Fitting a minibinder to a SiaC family protein

The surface this binder covers is built from helices and the loops beside them. It offers exposed aromatic and aliphatic side chains, a pair of serines, and a border rich in glutamate. It belongs to a SiaC family regulatory phosphoprotein domain-containing protein from Spirochaetota, and the sequence shown may be a single domain. All structures are computed, and every change in binding reflects a prediction model's assessment of the interface rather than a measurement.

Target sequence: MIDIQPTATSPRVYFKEHTLSIEGESYPENSFAFYKPLLEWFASEFPQWDKFELHLRINYMNSSSVKCLLDILNILEKAHQSGKTIKVIWFYEKDNNRSFELAEEFQEDLELPFEISAE

Starting binder, 92 residues: QRESPSEEAARRFASDFDDEERAELFFSKLRDVSPSTLEKFLKILKKQFRGFLNVLYGDFSIEERAELARAFRAFLRRARRIVRKHRERRRQ

Modelled complex:
């Protein structure tokens, strides 16, 4: 069961039911090490799920974190194309245009359901 | 230690590059991305950097803004060089 507590530079990551949530800003010293257990979960455990949601509440990501999220979204896109029920919801604060614009860039060219929701 | 909003923002942007081993790890991860993934990645980073500067523009001196822009341009050049070098090796 994934439940990673936030730090000053890394988000909270937790899984509940069929939903993985990533919340907070992401600029850890080594993003690849931070996201590695999550990507390993996508390699080993995610394939057994036929329904999956990703919820994102992120205001800033450093370059390596952006790369890691792109890897995750590519995995989800392939799963969607293979027939799994996939949904991504990016939540942004209504006065945070930067988060909204970031979400739009990640959403671009994906076929999977990707909702950008003000909260 | 007193860190201004501009200093914190610079640190966050530079966090992938403030150590030589960390920077090399980052660029090594770019070598295997597809051209379309690299373009999407770089587009995201350009927008993040531009949006970041716009929000904090009044907090940065002219010199600090120039330094950040130079650092970002150097990062983009290195990323493209790594990908092109990798592609050339595969073709040969």
């Amino acid at each position: 069961m994934i439940d990673i507590q936030p730090t000053a530079t890394s988000p909270r990551v937790y899984f509940k039911e069929h939903t993985l949530s990533i919340e907070g800003e992401s600029y850890p010293e080594n993003s690849f090490a931070f996201y590695k257990p999550l990507l390993e979960w996508f390699a080993s455990e995610f394939p057994q799920w036929d329904k999956f949601e990703l919820h994102l509440r992120i205001n800033y990501m450093n370059s390596s974190s952006v790369k890691c999220l792109l890897d995750i979204l590519n995995i989800l896109e392939k799963a969607h194309q293979s027939g799994k029920t996939i949904k991504v919801i990016w939540f942004y604060e209504k006065d945070n245009n930067r988060s909204f614009e970031l979400a739009e860039e990640f959403q671009e060219d994906l076929e999977l359901p990707f909702e950008i929701s003000a909260e | 230690q007193r860190e201004s909003p501009s200093e914190e923002a610079a640190r966050r942007f530079a966090s992938d590059f403030d150590d030589e081993e960390r920077a090399e790890l980052f660029f090594s991860k770019l070598r295997d991305v597809s051209p379309s993934t690299l373009e999407k990645f770089l587009k995201i980073l350009k927008k993040q950097f531009r949006g970041f500067l716009n929000v904090l523009y009044g907090d940065f001196s002219i010199e600090e803004r120039a330094e950040l822009a130079r650092a970002f341009r150097a990062f983009l050049r290195r990323a493209r060089r790594i990908v092109r070098k990798h592609r050339e090796r595969r073709r040969q």

The binder's first helix meets the target's Glu25, Tyr27 and Tyr60, its second covers Phe32, and its third lies along Val66, Leu70 and Phe106. Each round applies one or more swaps to the current lead, initially this starting design.

Round 1, K40F + K43R + I44V, is predicted to bind more weakly. In the lead, binder Lys40 lies against the target's Leu70 and Phe106 and hydrogen-bonds to the backbone of Phe106 and Glu108. Binder Lys43 pairs with target Glu105 and Glu108, while Ile44 nestles among the target's Val66, Leu70, Glu105 and Phe106. Phenylalanine cannot donate those hydrogen bonds and valine fills less space, but the variant has no reliable pose to confirm either explanation.

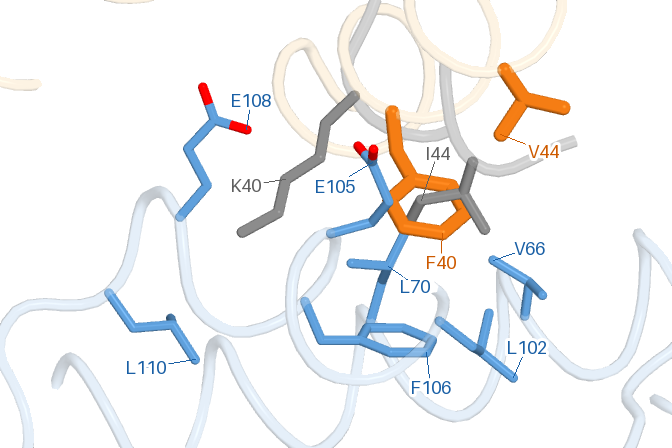
K40F and I44V near target Val66, Leu70, Phe106 and Glu108, with old side chains gray, new ones orange and target residues blue. Dashes in these pictures mark polar contacts in a single prediction; the text goes by what most predictions agree on, which may be fewer bonds.

In round 2, R12H + F13L + L45Q leaves predicted binding about the same. Binder Arg12 forms a salt bridge with target Glu25, hydrogen-bonds to Tyr27 and rests on Tyr27 and Tyr60. Binder Phe13 grazes target Tyr60, and Leu45 touches target Ser63. The variant's placement is uncertain, so the tie says little about what these positions tolerate. The starting design stays.

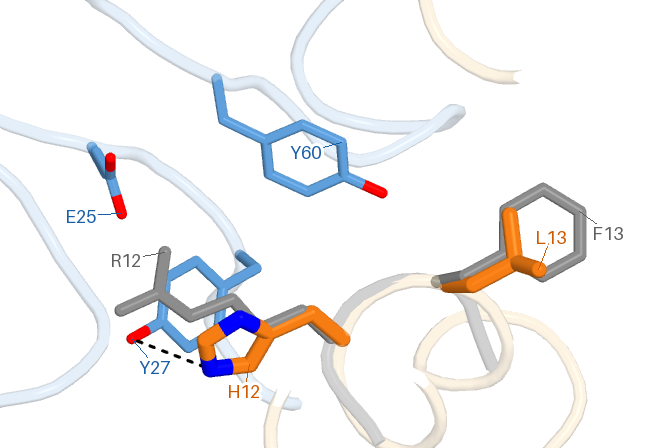
R12H and F13L beside target Glu25, Tyr27 and Tyr60.

D16Q + V33Q + I44V, in round 3, is predicted to destabilize the complex. Binder Asp16 accepts hydrogen bonds at the target's Ser63 and Ser64, and binder Val33 leans on target Lys67. No dependable pose emerges. Both variants containing I44V have lost ground, suggesting that the larger isoleucine fits better, though neither isolates that swap.

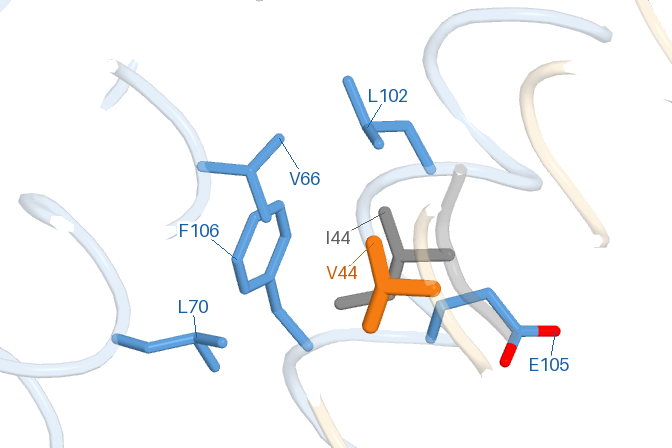
I44V among target Val66, Leu70, Glu105 and Phe106.

Round 4 makes F26L, and the binder is predicted to bind much more tightly. Leucine in the second helix touches the same target residues as phenylalanine: Phe32, Ser63 and Ser64. Nearby, binder Asp16 gains a hydrogen bond to target Ser63. The smaller, more flexible side chain may let the surfaces settle together while preserving nonpolar contact. This variant becomes the current lead.

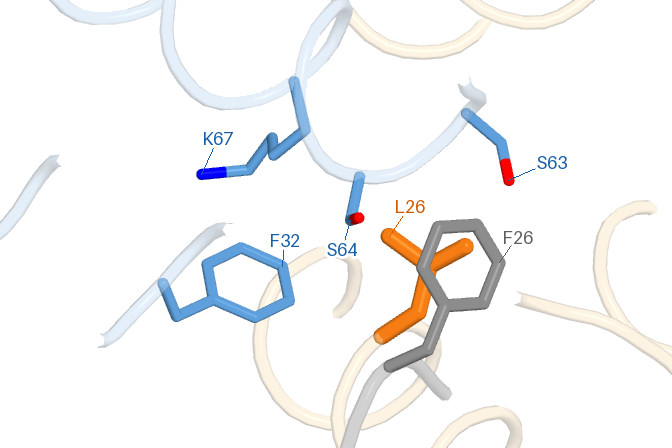
F26L against target Phe32, Ser63, Ser64 and Lys67.

With R12V + T37Q in round 5, predicted binding is much weaker. Valine has neither the reach nor the charge for the salt bridge between binder Arg12 and target Glu25. The other swap replaces binder Thr37, which hydrogen-bonds to target Asn74. Either could matter, and the variant cannot be placed with confidence.

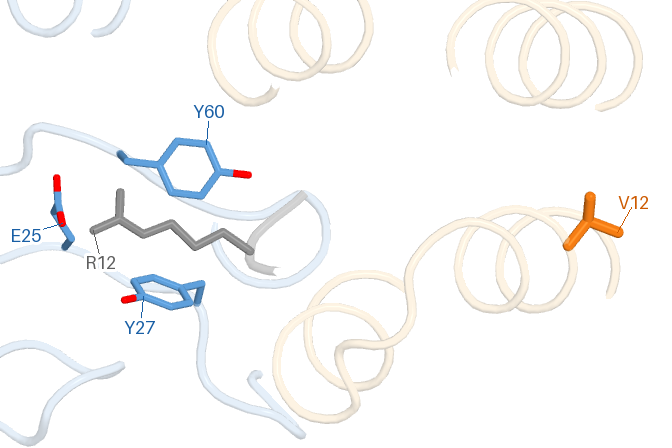
R12V, overlaid on the earlier pose, near target Glu25, Tyr27 and Tyr60.

Round 6, D16E + Q48G, is predicted to destabilize the complex greatly. Binder Asp16 bonds to both backbone and side chains of target Ser63 and Ser64, an arrangement that the longer glutamate may overshoot. Glycine removes binder Gln48's hydrogen bond to the backbone of target Met61 and its contact with Leu102, and it also favors helices poorly. Without a trustworthy pose, these remain inferences.

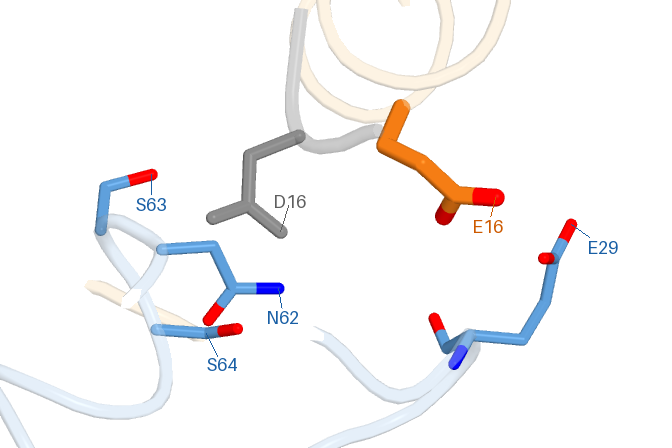
D16E, overlaid on the earlier pose, beside target Asn62, Ser63 and Ser64.

In round 7, A9L + V33W + G51L is predicted to stabilize the complex. Binder positions 9 and 51 previously made no consistent contact; now Leu9 meets target Tyr60, and Leu51 lies against target Arg98 and Glu101. In the binder's loop, Trp33 keeps valine's contact with target Lys67, reaches Leu70 and hydrogen-bonds to Asp71, a partner suited to its ring NH.

Binder Lys47 also gains a salt bridge to target Glu101, while the hydrogen bonds from binder Asp16 to target Ser64 and from binder Thr37 to target Asn74 disappear. Broader coverage plausibly outweighs these losses, though no single swap can take the credit. All three are carried forward.

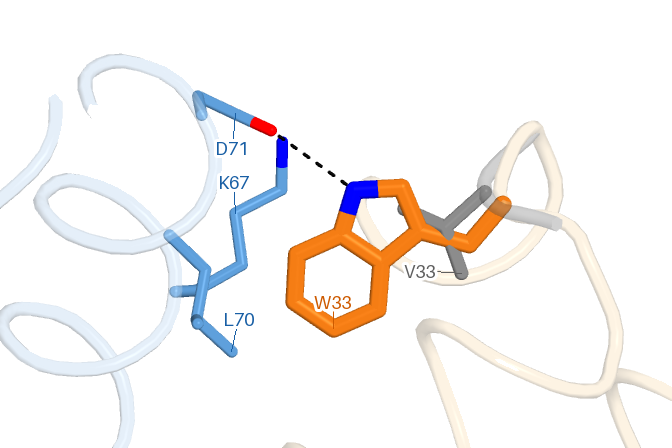
V33W beside target Lys67, Leu70 and Asp71.

Much weaker binding is predicted for round 8, L26S + W33H + K40M. Serine gives up the nonpolar bulk that binder Leu26 sets against target Phe32, and histidine offers less surface than tryptophan to target Lys67 and Leu70. Methionine resembles lysine in shape but lacks the amino group to bond with the target backbone. The model finds no convincing pose, and the effects cannot be separated.

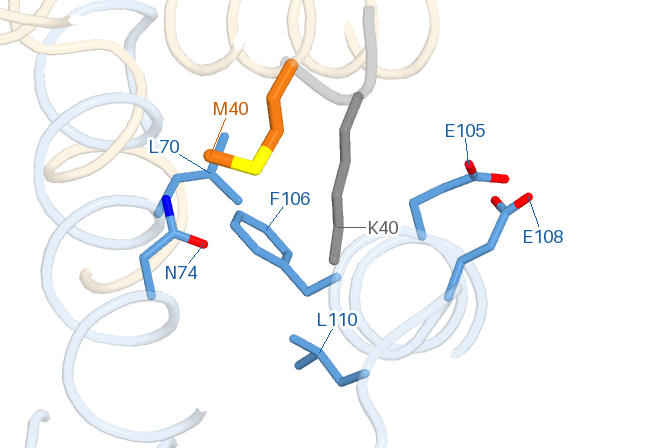
K40M, overlaid on the earlier pose, near target Leu70, Phe106 and Glu108.

Round 9 brings K40R + K47Y, which is predicted to bind more weakly. Binder Arg40 keeps the hydrogen bond to the backbone of target Phe106, but loses the bond to Glu108 and the packing against Leu70 and Phe106. Binder Tyr47 touches target Glu101 and Glu105, replacing the salt bridge to Glu101 with a hydrogen bond. Both swaps give something up, and positive charge alone does not reproduce the contacts of binder Lys40.

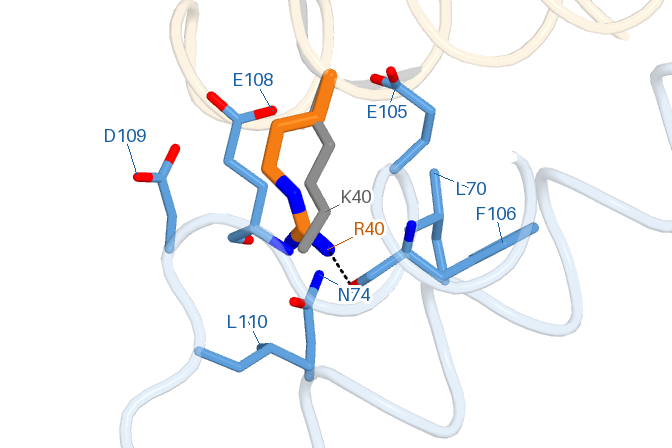
K40R near target Leu70, Phe106 and Glu108.

K40I, in round 10, is predicted to destabilize the complex severely. The pose is unresolved, but this swap isolates the position. Isoleucine is nonpolar enough for target Leu70 and Phe106, yet cannot donate side-chain hydrogen bonds. Together with the earlier replacements, this suggests that the site needs lysine's combination of slender stem and charged tip.

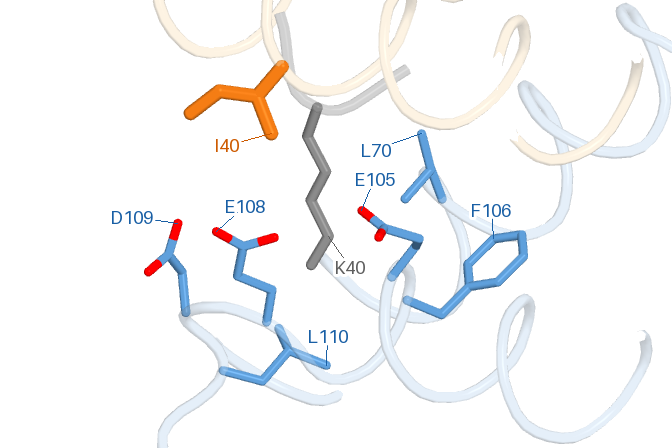
K40I, overlaid on the earlier pose, near target Leu70, Phe106 and Glu108.

For round 11, K29Y + L51T, the prediction is far weaker binding. Binder Tyr29 keeps lysine's contact with target Phe32 but loses Lys67. The shorter Thr51 leaves target Arg98 and only brushes Glu101. Binder Lys47 loses its salt bridge to target Glu101 and binder Val55 its packing on target Arg98, so this edge of the interface appears to loosen.

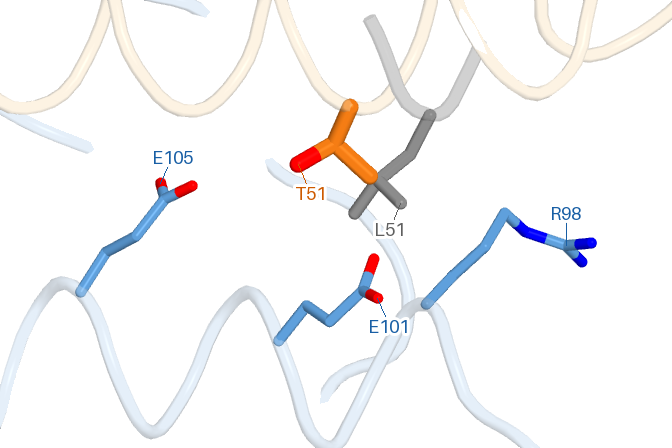
L51T beside target Arg98, Glu101 and Glu105.

Round 12, L30Q + K40V + L45F, is predicted to bind far more weakly. Binder Leu30 only skims target Lys67, while Leu45 sits against target Ser63 and Val66, where a phenyl ring might crowd. Valine again removes the hydrogen-bonding tip of binder Lys40, which could be enough to explain the result. No reliable pose is available to check.

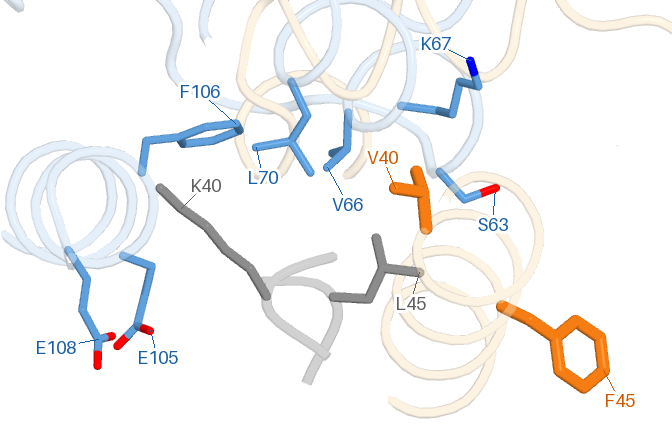
K40V and L45F, overlaid on the earlier pose, near target Ser63, Val66, Leu70 and Phe106.

In round 13, K29N is predicted to destabilize the complex. Binder Asn29 still touches target Phe32, but exchanges packing against Lys67 for a backbone hydrogen bond with that residue. Tyrosine lost the same packing, so lysine's long, flexible chain may be better at spanning the two target residues.

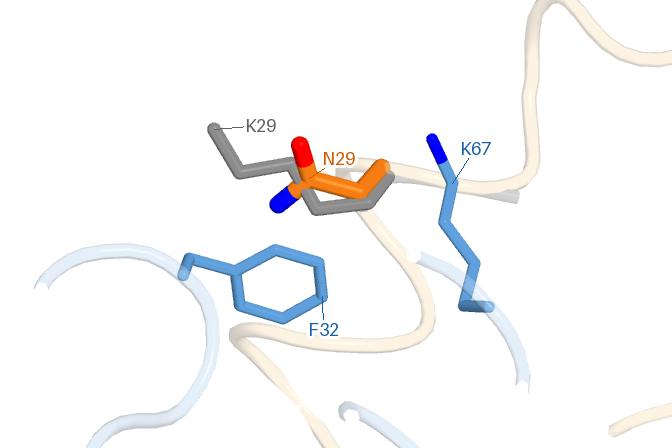
K29N beside target Phe32 and Lys67.

Round 14, P5E + R12K, is predicted to bind more tightly. Binder Lys12 retains the salt bridge to target Glu25 and the packing on Tyr27 and Tyr60, without arginine's hydrogen bond to Tyr27. Binder Glu5 just reaches target Arg98, where proline had no lasting contact, and binder Arg22 loses a salt bridge to target Glu29. The contacts do not explain the gain, although removing proline may help the first helix. Both swaps join the current lead.

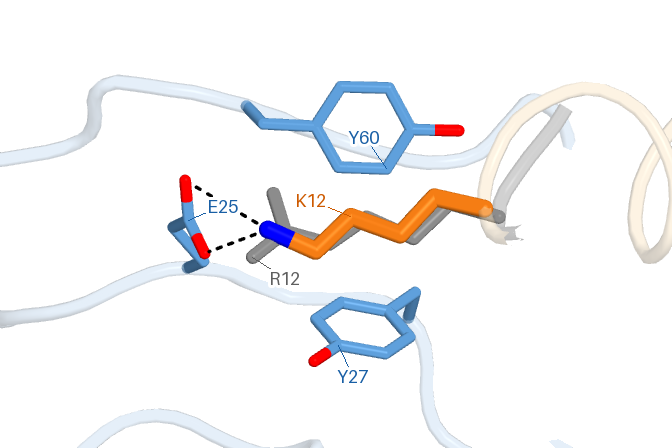
R12K beside target Glu25, Tyr27 and Tyr60.

A large destabilization is predicted for round 15, L45I + V55E. Binder Ile45 keeps leucine's contacts with target Ser63 and Val66, and Glu55 forms a salt bridge with target Arg98, which valine hardly touched. Elsewhere, however, binder Trp33 loses target Leu70 and Asp71. Binder Arg22 trades its bond to the backbone of target Glu29 for a salt bridge, and binder Asp19 comes close to that same negative residue. The binder seems to shift, at a cost the new salt bridges do not repay.

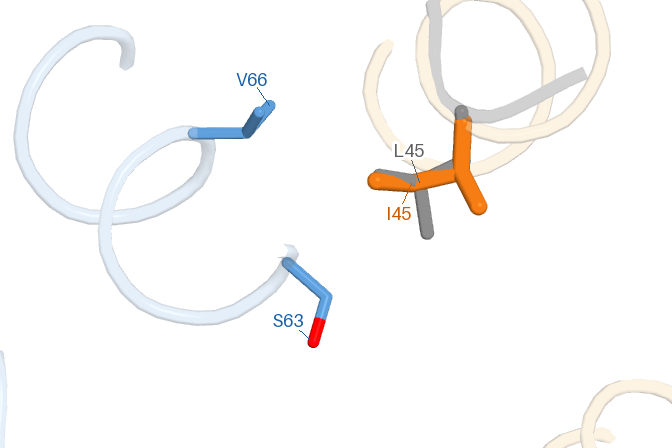
L45I against target Ser63 and Val66.

Round 16 makes R22K, and much weaker binding is predicted. Binder Arg22 hydrogen-bonds to the backbone of target Glu29. Lysine preserves the charge, so arginine's reach or its broad hydrogen-bonding group probably matters, although the variant's pose is uncertain.

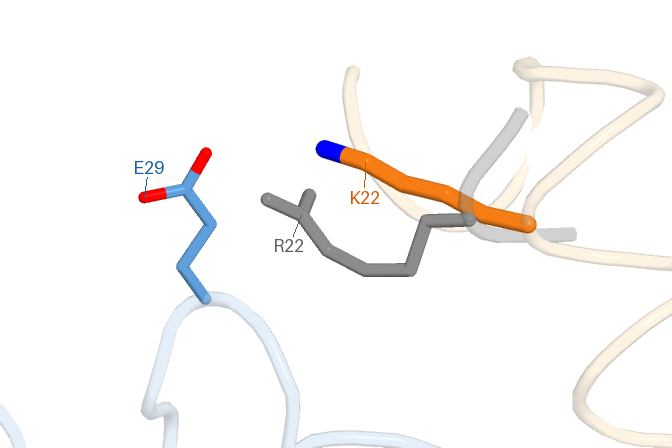
R22K, overlaid on the earlier pose, beside target Glu29.

The best design overall is the lead from round 14, carrying P5E + A9L + R12K + F26L + V33W + G51L. It has a confidently modelled interface and is predicted to bind much more tightly than the starting design.

Final binder: QRESESEELARKFASDFDDEERAELLFSKLRDWSPSTLEKFLKILKKQFRLFLNVLYGDFSIEERAELARAFRAFLRRARRIVRKHRERRRQ

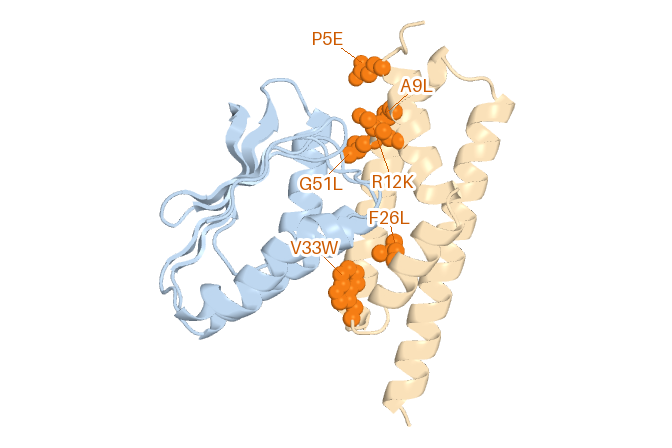
The whole final complex, with the target pale blue, the binder pale orange and side chains that differ from the start as orange spheres.

For this target, the predictions favor a nonpolar center, with binder Phe41, Ile44 and Leu45 around target Val66, and leucine rather than phenylalanine at binder position 26 against target Phe32. That leucine has direct support from single swaps, as do the binder's Lys40 for the target backbone at Phe106 and Glu108, Arg22 for the backbone at Glu29, and Lys29 beside Phe32.

With less certainty, because they were changed in groups, the predictions favor binder Asp16 at target Ser63, Lys12 at target Glu25, and Lys43 and Lys47 facing the target's glutamates. They also favor extending coverage with binder Leu9, Trp33 and Leu51. They argue against nonpolar replacements at binder position 40, against shortening the side chains that cover the edges, and against adding a salt bridge at the expense of established contacts. Lysine and arginine should not be treated as interchangeable here, since the preferred one depends on the site.